What is the target, and what is the starting binder? The target is an HK97 gp10 family phage protein from Actinomycetes, and the sequence used here may be only one domain of it. The binder is a nanobody, a single antibody domain that reaches its target mainly through three loops, CDR1, CDR2 and CDR3. Both chains are numbered sequentially from their first residue.

Target sequence: MARRGRVTVRVSGRDRLRRRLEDLPEDIGQALRKGVRESAEAVRDDTKRGVRVDTGNLRDNVGIEYEEDGLVATVGWHEDSEYYAVFHERGTRSIPAQPALGPALERERARYRARLTAEVRAVLR

Starting nanobody: QVQLVESGGGLVQPRGSLRLSCAASGFTFSIFGMSWYRQAPGKEREMVSTIRWNGKGTNYSDSVKGRFTISRDNAKNTVYLHMNSLKPEDTAVYYCNAPEYRGTPWGQGTQVTVSS

Predicted structure:
Amino acid sequence: MARRGRVTVRVSGRDRLRRRLEDLPEDIGQALRKGVRESAEAVRDDTKRGVRVDTGNLRDNVGIEYEEDGLVATVGWHEDSEYYAVFHERGTRSIPAQPALGPALERERARYRARLTAEVRAVLR
Amino acid sequence: QVQLVESGGGLVQPRGSLRLSCAASGFTFSIFGMSWYRQAPGKEREMVSTIRWNGKGTNYSDSVKGRFTISRDNAKNTVYLHMNSLKPEDTAVYYCNAPEYRGTPWGQGTQVTVSS
Repeated sequence: MARRGRVTVRVSGRDRLRRRLEDLPEDIGQALRKGVRESAEAVRDDTKRGVRVDTGNLRDNVGIEYEEDGLVATVGWHEDSEYYAVFHERGTRSIPAQPALGPALERERARYRARLTAEVRAVLR
Repeated sequence: QVQLVESGGGLVQPRGSLRLSCAASGFTFSIFGMSWYRQAPGKEREMVSTIRWNGKGTNYSDSVKGRFTISRDNAKNTVYLHMNSLKPEDTAVYYCNAPEYRGTPWGQGTQVTVSS
């Protein structure tokens, strides 16, 4: 059913490179997928550290879901039963916003290109 | 298409051992965590064990900790469950899955029966 109310962010290694991945050596494709995984795990772990309210096990339930054979990851709270994550990430009238996922993504965004580049360069050696 | 094929089940005596295998295809196995689940008749499927994509992290449910060992061989796209000291309560259909990969189908599973 629809994922309305979910709080997730997206990490992708497939921008313009997607149309060329079919022509890349297998080890380059695997390096990109590894980079996506490392980035997604960094965001998840950083989010877990930033969660200040553990209502409904928010900290423990921060997860990663992969698509596109690992070239795309979404990080956050993926289950409909975790709908209250939005109340804490964005706040309500009675619940102050205490975002953890958004800031974690912003911190990783500064490192993401370097991370992917390092993985690809390691294969090209 | 993603395929997961479990094998290695059978009928064993209490305190016996079995090794289950799960052959994966249709996706890049080496970058996904793999988990074993089991489902006994009339019960919900439950997680038994999980292993990280690189093999450097494992978890076990309390009911199997110390008796079961999960391992993987990324070159063969295979995850294993080594089961020792089997008990009648371990009787179930066992399944593997890549829970992190969205939409991974369940296989047919492999039956493990521990008779008294």

How does the starting design sit? It covers a target helix (Gln30 to Arg44), a neighboring strand (Ile64 to Glu67) and the loop after it (Asp69, Gly70). The helix is rich in positive charge, while the strand and loop carry Glu65, Glu67 and Asp69. CDR1 spans the helix and the loop, CDR2 meets the helix at Arg37 and Glu41, and CDR3 runs along the strand, pairing backbone to backbone with Tyr66.

How far can any of this be trusted? The structures, and the verdicts on whether binding improves, worsens or holds, are all computed; nothing is measured. Each variant is built on the incumbent, the best design so far, and replaces it only if it is predicted to bind better.

What happens if two CDR contacts become charged or switch charge, as in F32E/E100R? Binder Phe32 rests on target Tyr66, Asp69 and Gly70, while binder Glu100 forms a salt bridge with Arg37 and pairs with Tyr66. Predicted affinity falls sharply, and the incumbent stays. The model finds no reliable placement for the variant. A likely reason is charge: Glu32 would face Asp69, and Arg100 would face Arg37.

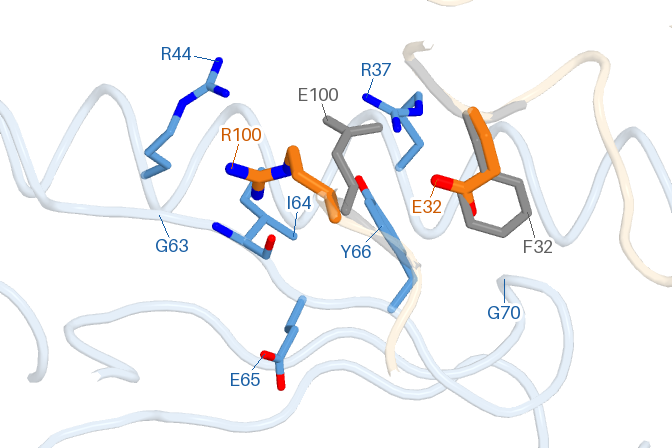
F32E/E100R laid onto the earlier design's pose, with the old side chains gray, the new ones orange and target residues, including Arg37, Tyr66 and Gly70, blue. The close-ups each come from a single predicted structure, whose polar contacts are dashed; the discussion ignores those that don't recur across predictions.

Can CDR1 use a greasier side chain at position 30, as in S30I? Binder Ser30 only grazes target Gln30. Predicted affinity rises, so Ile30 is carried forward in the new incumbent. The larger side chain now lies against Gln30, and this added contact probably accounts for the gain.

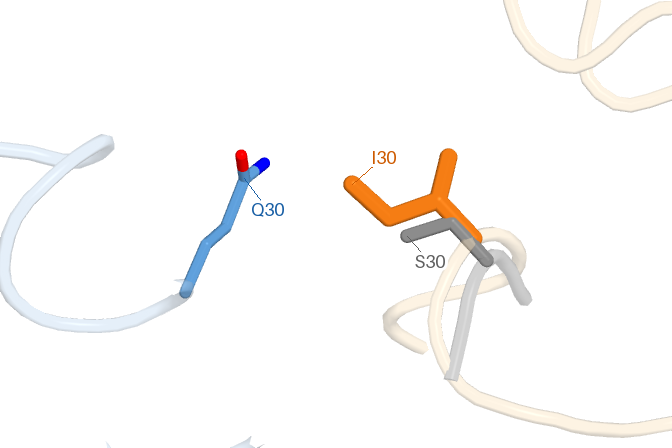
Close-up of S30I beside target Gln30.

How much does one hydroxyl matter in CDR3, as tested by Y101F? Binder Tyr101 lies against target Tyr66, Glu67 and Asp69, and its side chain hydrogen-bonds to the backbone of Asp69. With Phe there, predicted affinity falls and the incumbent stays. Phe101 still touches Tyr66 and Asp69, but the hydrogen bond is gone, as is the contact with Glu67. The missing hydroxyl is the likely cause.

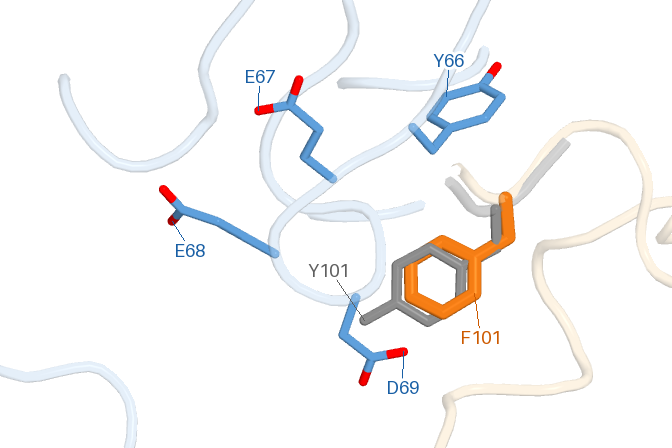
Close-up of Y101F near target Tyr66, Glu67 and Asp69.

What if the positive charge in CDR3 is rearranged with Y101R/R102K? Tyr101 makes the contacts just described. Binder Arg102 bridges to target Glu65 and Glu67, pairs with Tyr66 through its backbone, and sits near the like-charged Arg6. Predicted affinity rises, and both changes join the incumbent. Arg101 forms a salt bridge with Asp69, while Lys102 keeps the backbone pairing and the bridge to Glu67. Added positive charge facing an acidic patch plausibly helps, though the two changes cannot be separated.

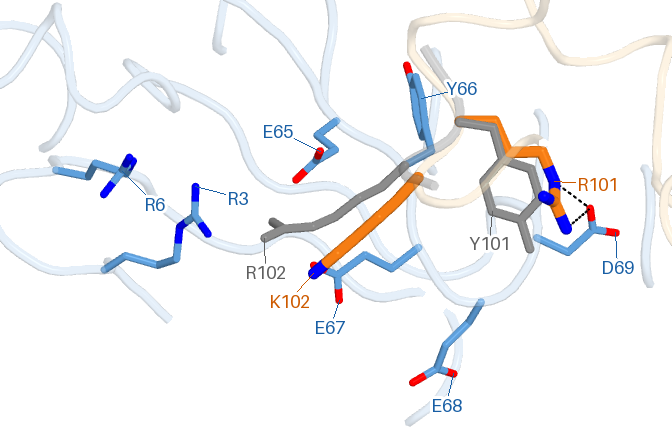
Close-up of Y101R/R102K near target Glu65, Glu67 and Asp69.

Would an aliphatic CDR1 contact and a rigid CDR3 residue be accepted, as in F32L/K102P? Phe32 still covers Tyr66, Asp69 and Gly70; Lys102 touches Glu65 and Glu67 and pairs with Tyr66. Predicted affinity drops a long way, leaving the incumbent in place. No dependable complex emerges. Proline has no positive charge to offer the glutamates and no backbone N–H, but Leu32 may be just as much to blame.

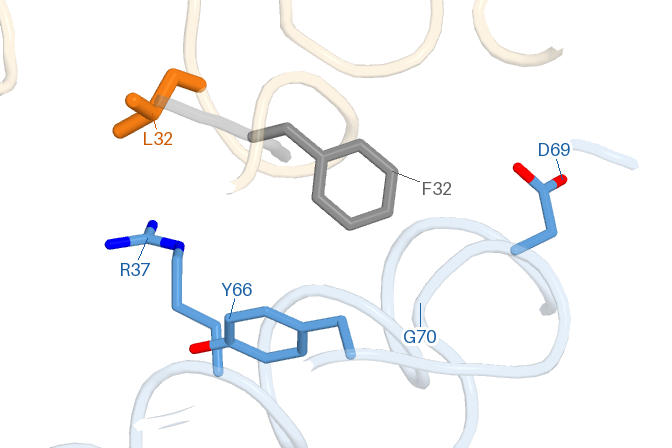
Close-up of the F32L change, with target Tyr66, Asp69 and Gly70 drawn.

Do a polar residue in CDR1 and a reversed charge in CDR3 fit, as in I31Q/E100K? Binder Ile31 lies on target Arg33 and hydrogen-bonds to Arg37 through its backbone. Glu100 has its salt bridge with Arg37 and its contacts with Tyr66. Predicted affinity falls steeply; the incumbent holds. Again the modelled pose cannot be relied on. Lys100 would probably repel Arg37, but the share owed to Gln31 is unknown.

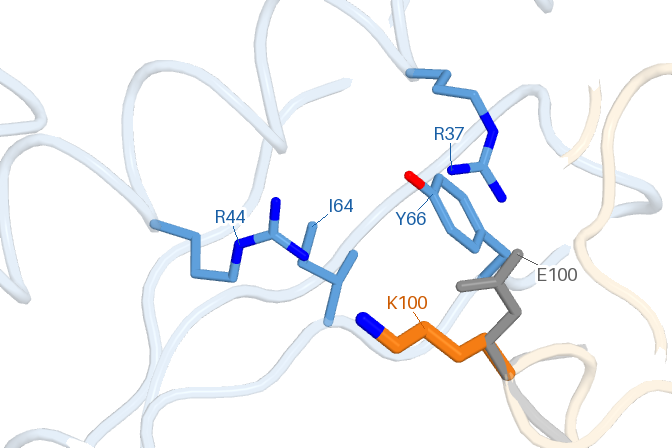
The E100K change laid onto the earlier design's pose, with target Arg37, Ile64 and Tyr66 drawn.

Could an aromatic ring replace the charge at position 101, as in R101F? Binder Arg101 holds a salt bridge with target Asp69. Predicted affinity falls, and the incumbent is kept. Phe101 gains broad contact with Tyr66, Glu67 and Asp69, yet the salt bridge disappears and Lys102 loses its contact with Glu65. A neutral ring, it seems, does not make up for the lost charge.

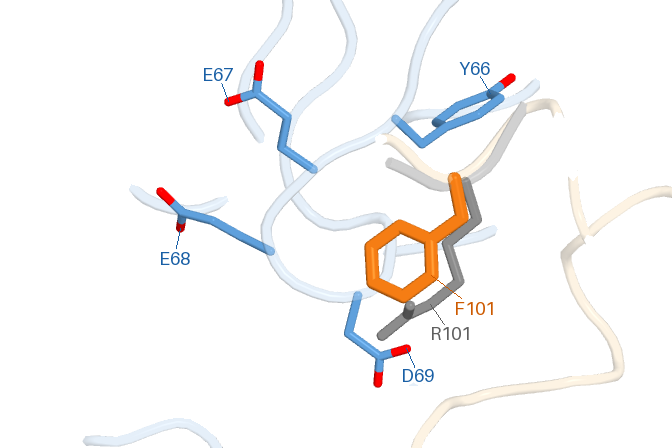
Close-up of R101F near target Tyr66, Glu67 and Asp69.

What about E100H/K102R, which alters both flanks of Arg101? Glu100 bridges to Arg37 and meets Tyr66; Lys102 bridges to Glu67, touches Glu65 and pairs with Tyr66. Here predicted affinity falls by a large margin, and the incumbent remains. The variant yields no trustworthy interface. Losing the negative charge opposite Arg37 is a reasonable suspect, but the changes are not tested apart.

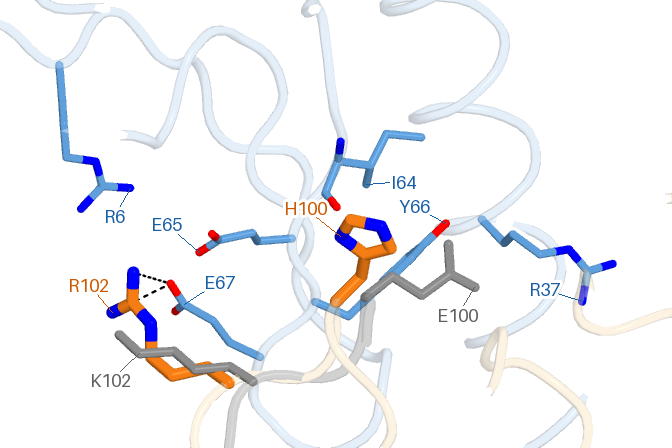
Close-up of E100H/K102R, with target Arg37, Glu65, Tyr66 and Glu67 drawn.

Can CDR2 trade its charge and its ring for other polar groups, as in R52Q/W53D? Binder Arg52 forms a salt bridge with target Glu41 while sitting near Arg37, and Trp53 lies against Lys34 and Arg37. Predicted affinity falls, so neither change is kept. Asp53 does gain a salt bridge with Arg37, but Gln52 makes no lasting contact. The new bridge probably fails to repay the lost one and the lost Trp surface.

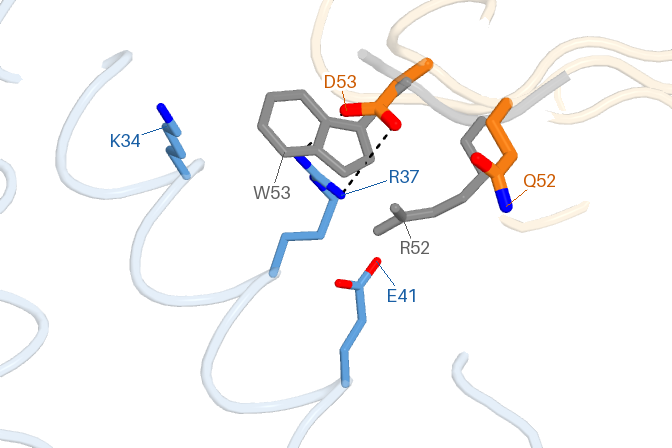
Close-up of R52Q/W53D near target Lys34, Arg37 and Glu41.

Does a hydroxyl on the CDR1 ring help when position 101 turns aliphatic, as in F32Y/R101I? Phe32 covers Tyr66, Asp69 and Gly70, and Arg101 bridges to Asp69. The result is a fall in predicted affinity, and the incumbent stands. Tyr32 rests on Tyr66 and hydrogen-bonds to Asp69 and the Gly70 backbone, but Ile101 finds no stable partner. Glu100 and Lys102 also lose their backbone pairing with Tyr66. Ile cannot replace the salt bridge, a likely cost; Tyr32 itself remains unjudged.

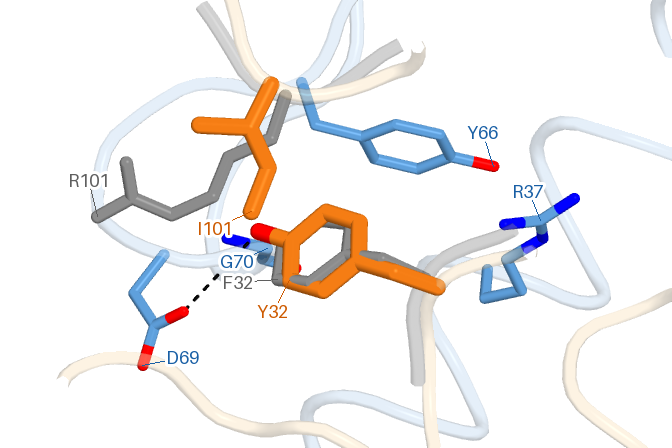
Close-up of F32Y/R101I, with target Tyr66, Asp69 and Gly70 drawn.

How does F32L behave alone? The ring of Phe32 sits over target Tyr66, Asp69 and Gly70. Predicted affinity falls sharply, and the incumbent stays. This one change is enough to cost the model its reliable pose. Leu is also hydrophobic, so what seems to matter is the aromatic ring, or the surface it covers.

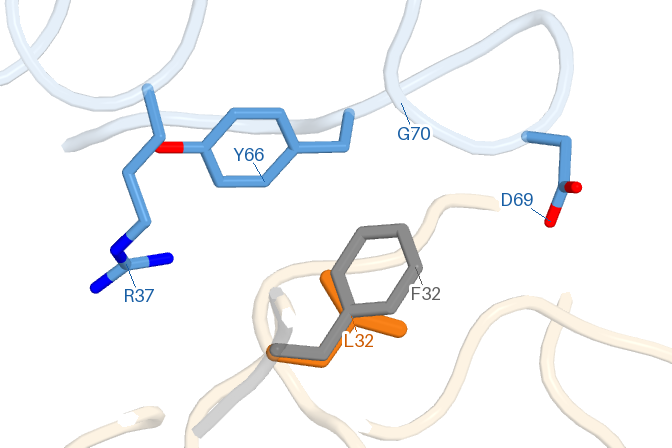
Close-up of F32L as a single change beside target Tyr66, Asp69 and Gly70.

Can bulk move from one CDR1 position to another, as in T28W/F32I? Binder Thr28 touches target Arg33 and hydrogen-bonds to Asp69 through both backbone and side chain, while Phe32 keeps its usual contacts. Predicted affinity takes a large fall; the incumbent is unchanged. The complex is left without a credible arrangement. Since Leu32 alone does the same, losing the ring is a likely contributor, but Trp28 may add to the harm.

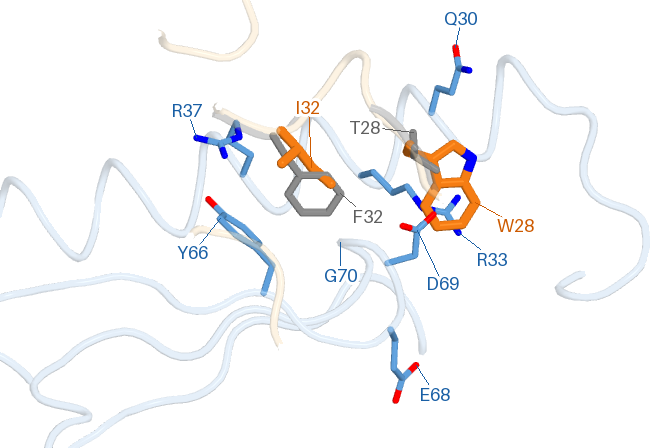
T28W/F32I laid onto the earlier design's pose, with target Arg33, Tyr66 and Asp69 among the residues drawn.

Is a shorter acid enough in CDR3 if CDR1 gains a positive charge, as in T28R/E100D? Thr28 binds Asp69 and touches Arg33; Glu100 bridges to Arg37 and meets Tyr66. Predicted affinity falls far, and the incumbent survives. No pose can be trusted here either. Arg28 might be repelled by Arg33, and Asp100 has a shorter reach than Glu, but neither effect is isolated.

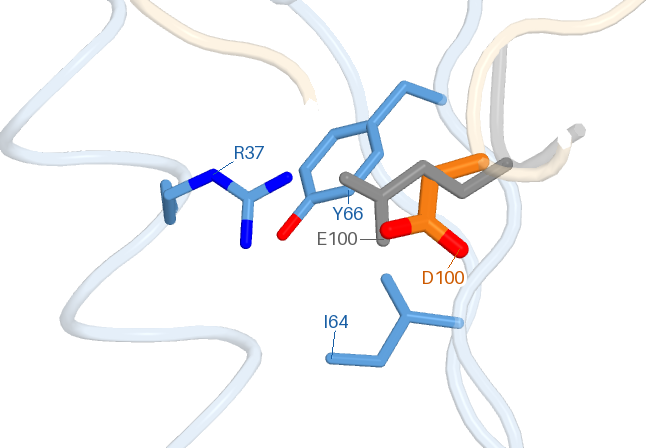
The E100D change laid onto the earlier design's pose, with target Arg37, Ile64 and Tyr66 drawn.

Would a longer polar side chain do better at position 28, as in T28Q? Thr28 offers Asp69 its backbone and side-chain hydrogen bonds and rests on Arg33. Predicted affinity falls, and Thr28 stays in the incumbent. Gln28 keeps the backbone bond to Asp69 and touches both Arg33 and Asp69, but its side chain now bonds to Gln30 instead. Losing the side-chain bond to the charged Asp69 is a plausible cost.

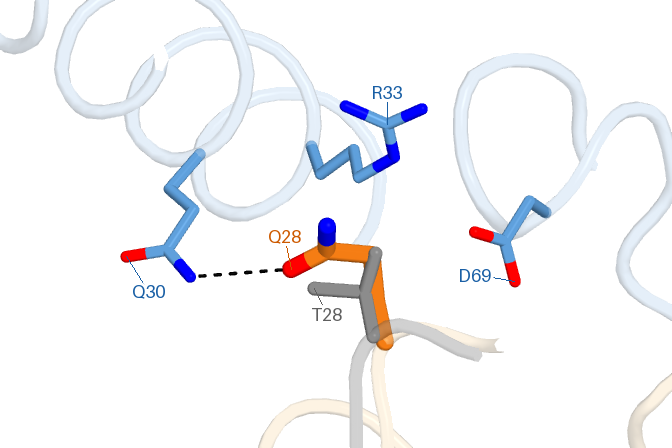
Close-up of T28Q near target Gln30, Arg33 and Asp69.

What do two changes at the edges of the CDR1 contact do, as in F27L/G33R? Binder Phe27 only brushes target Asp69, and Gly33 comes just within reach of Arg37. Predicted affinity rises, and both changes enter the incumbent. Leu27 touches Asp69 as lightly as before, and Arg33 sits near the like-charged Arg44. Ile31 now lies against Lys34 and Arg37, and the backbone bond to Arg37 passes from Ile31 to Ile30, but Glu100 loses its salt bridge with Arg37. These contacts do not clearly explain the gain, nor which change brings it.

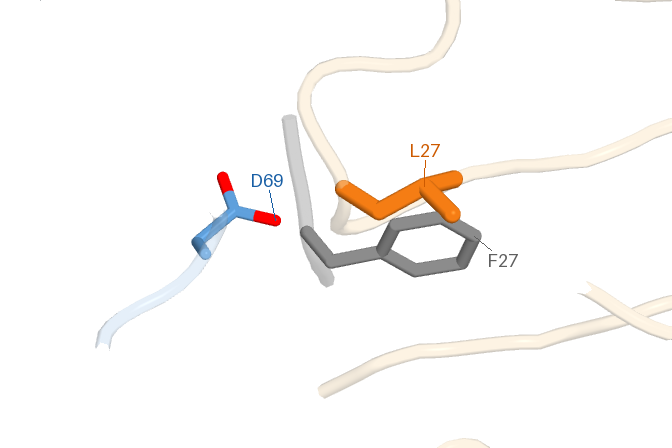
Close-up of the F27L change near target Asp69.

Can tyrosines replace both basic residues in CDR3, as in R101Y/K102Y? Arg101 bridges to Asp69, and Lys102 lies along Glu65 and Glu67 while pairing with Tyr66. Predicted affinity plunges, and the incumbent stays. The variant has no pose worth reading. Removing two positive charges from an acidic patch is the likely trouble, though the pair is not split.

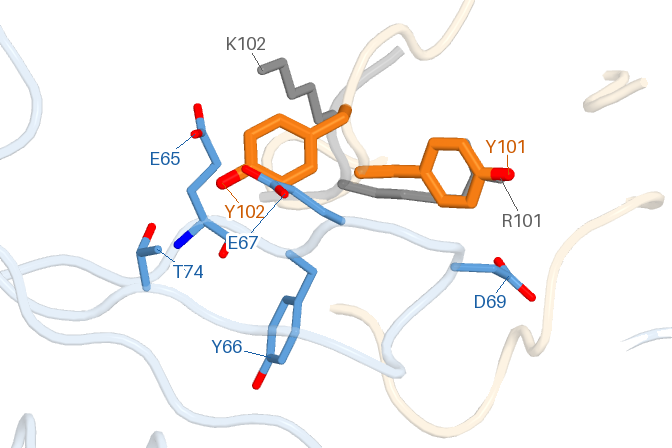
R101Y/K102Y laid onto the earlier design's pose, with target Glu65, Glu67 and Asp69 among the residues drawn.

Does position 30 need a side chain at all, as I30G asks? Binder Ile30 rests on target Gln30 and hydrogen-bonds to Arg37 through its backbone. Predicted affinity falls, so Ile30 remains. Gly30 merely skims Arg37, and Ile31 loses its contact with Lys34, although Thr28 gains a hydrogen bond to Arg33. The lost hydrophobic surface is the probable reason.

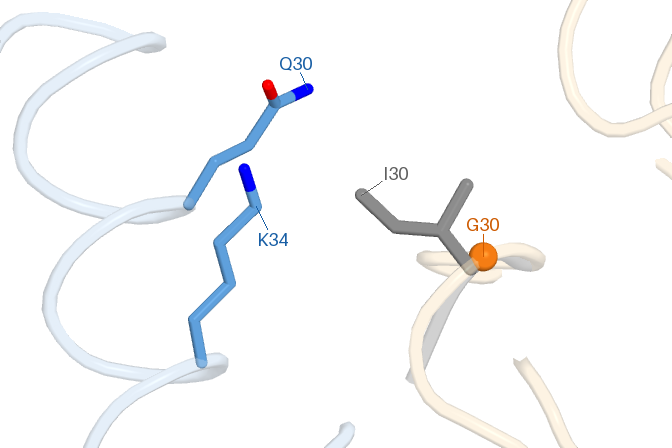
Close-up of I30G near target Gln30 and Lys34.

Which design is best overall? It is the incumbent carrying F27L, S30I, G33R, Y101R and R102K. Its predicted affinity is far above that of the starting design, and its modelled interface is moderately confident.

Final nanobody: QVQLVESGGGLVQPRGSLRLSCAASGLTFIIFRMSWYRQAPGKEREMVSTIRWNGKGTNYSDSVKGRFTISRDNAKNTVYLHMNSLKPEDTAVYYCNAPERKGTPWGQGTQVTVSS

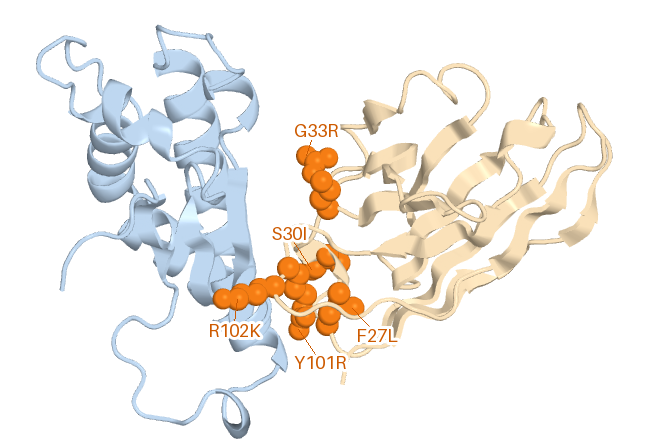
The whole final complex, with the target pale blue, the binder pale orange and the side chains that differ from the start shown as orange spheres.

What, then, does this target want from a binder? The predictions favor an aromatic Phe at position 32, over Tyr66, Asp69 and Gly70: Leu alone is very costly there, while Tyr is tried only alongside another change. They favor a hydrophobic Ile at 30, against Gln30, over both Ser and Gly, and the small, polar Thr at 28, beside Asp69, over Gln.

Where should charge go? Positive charge suits CDR3 opposite Glu65, Glu67 and Asp69. At 101, Arg is favored over Phe; at 102, Lys does well alongside Arg101, but no change there is tested alone. Glu100 is best kept near Arg37 and Tyr66, since every variant that replaces it fares far worse, though always with a second change. Its salt bridge may not be essential, because the best design lacks it.

What should be avoided? Chiefly, losing the ring at 32 or the positive charge at 101. Putting positive charge at 100, near Arg37, also looks risky. In CDR2, keeping Arg52 by Glu41 and Trp53 on Arg37 is the safer choice, although those two are only changed together. Leu27 and Arg33 are favored as a pair, for reasons the contacts leave open.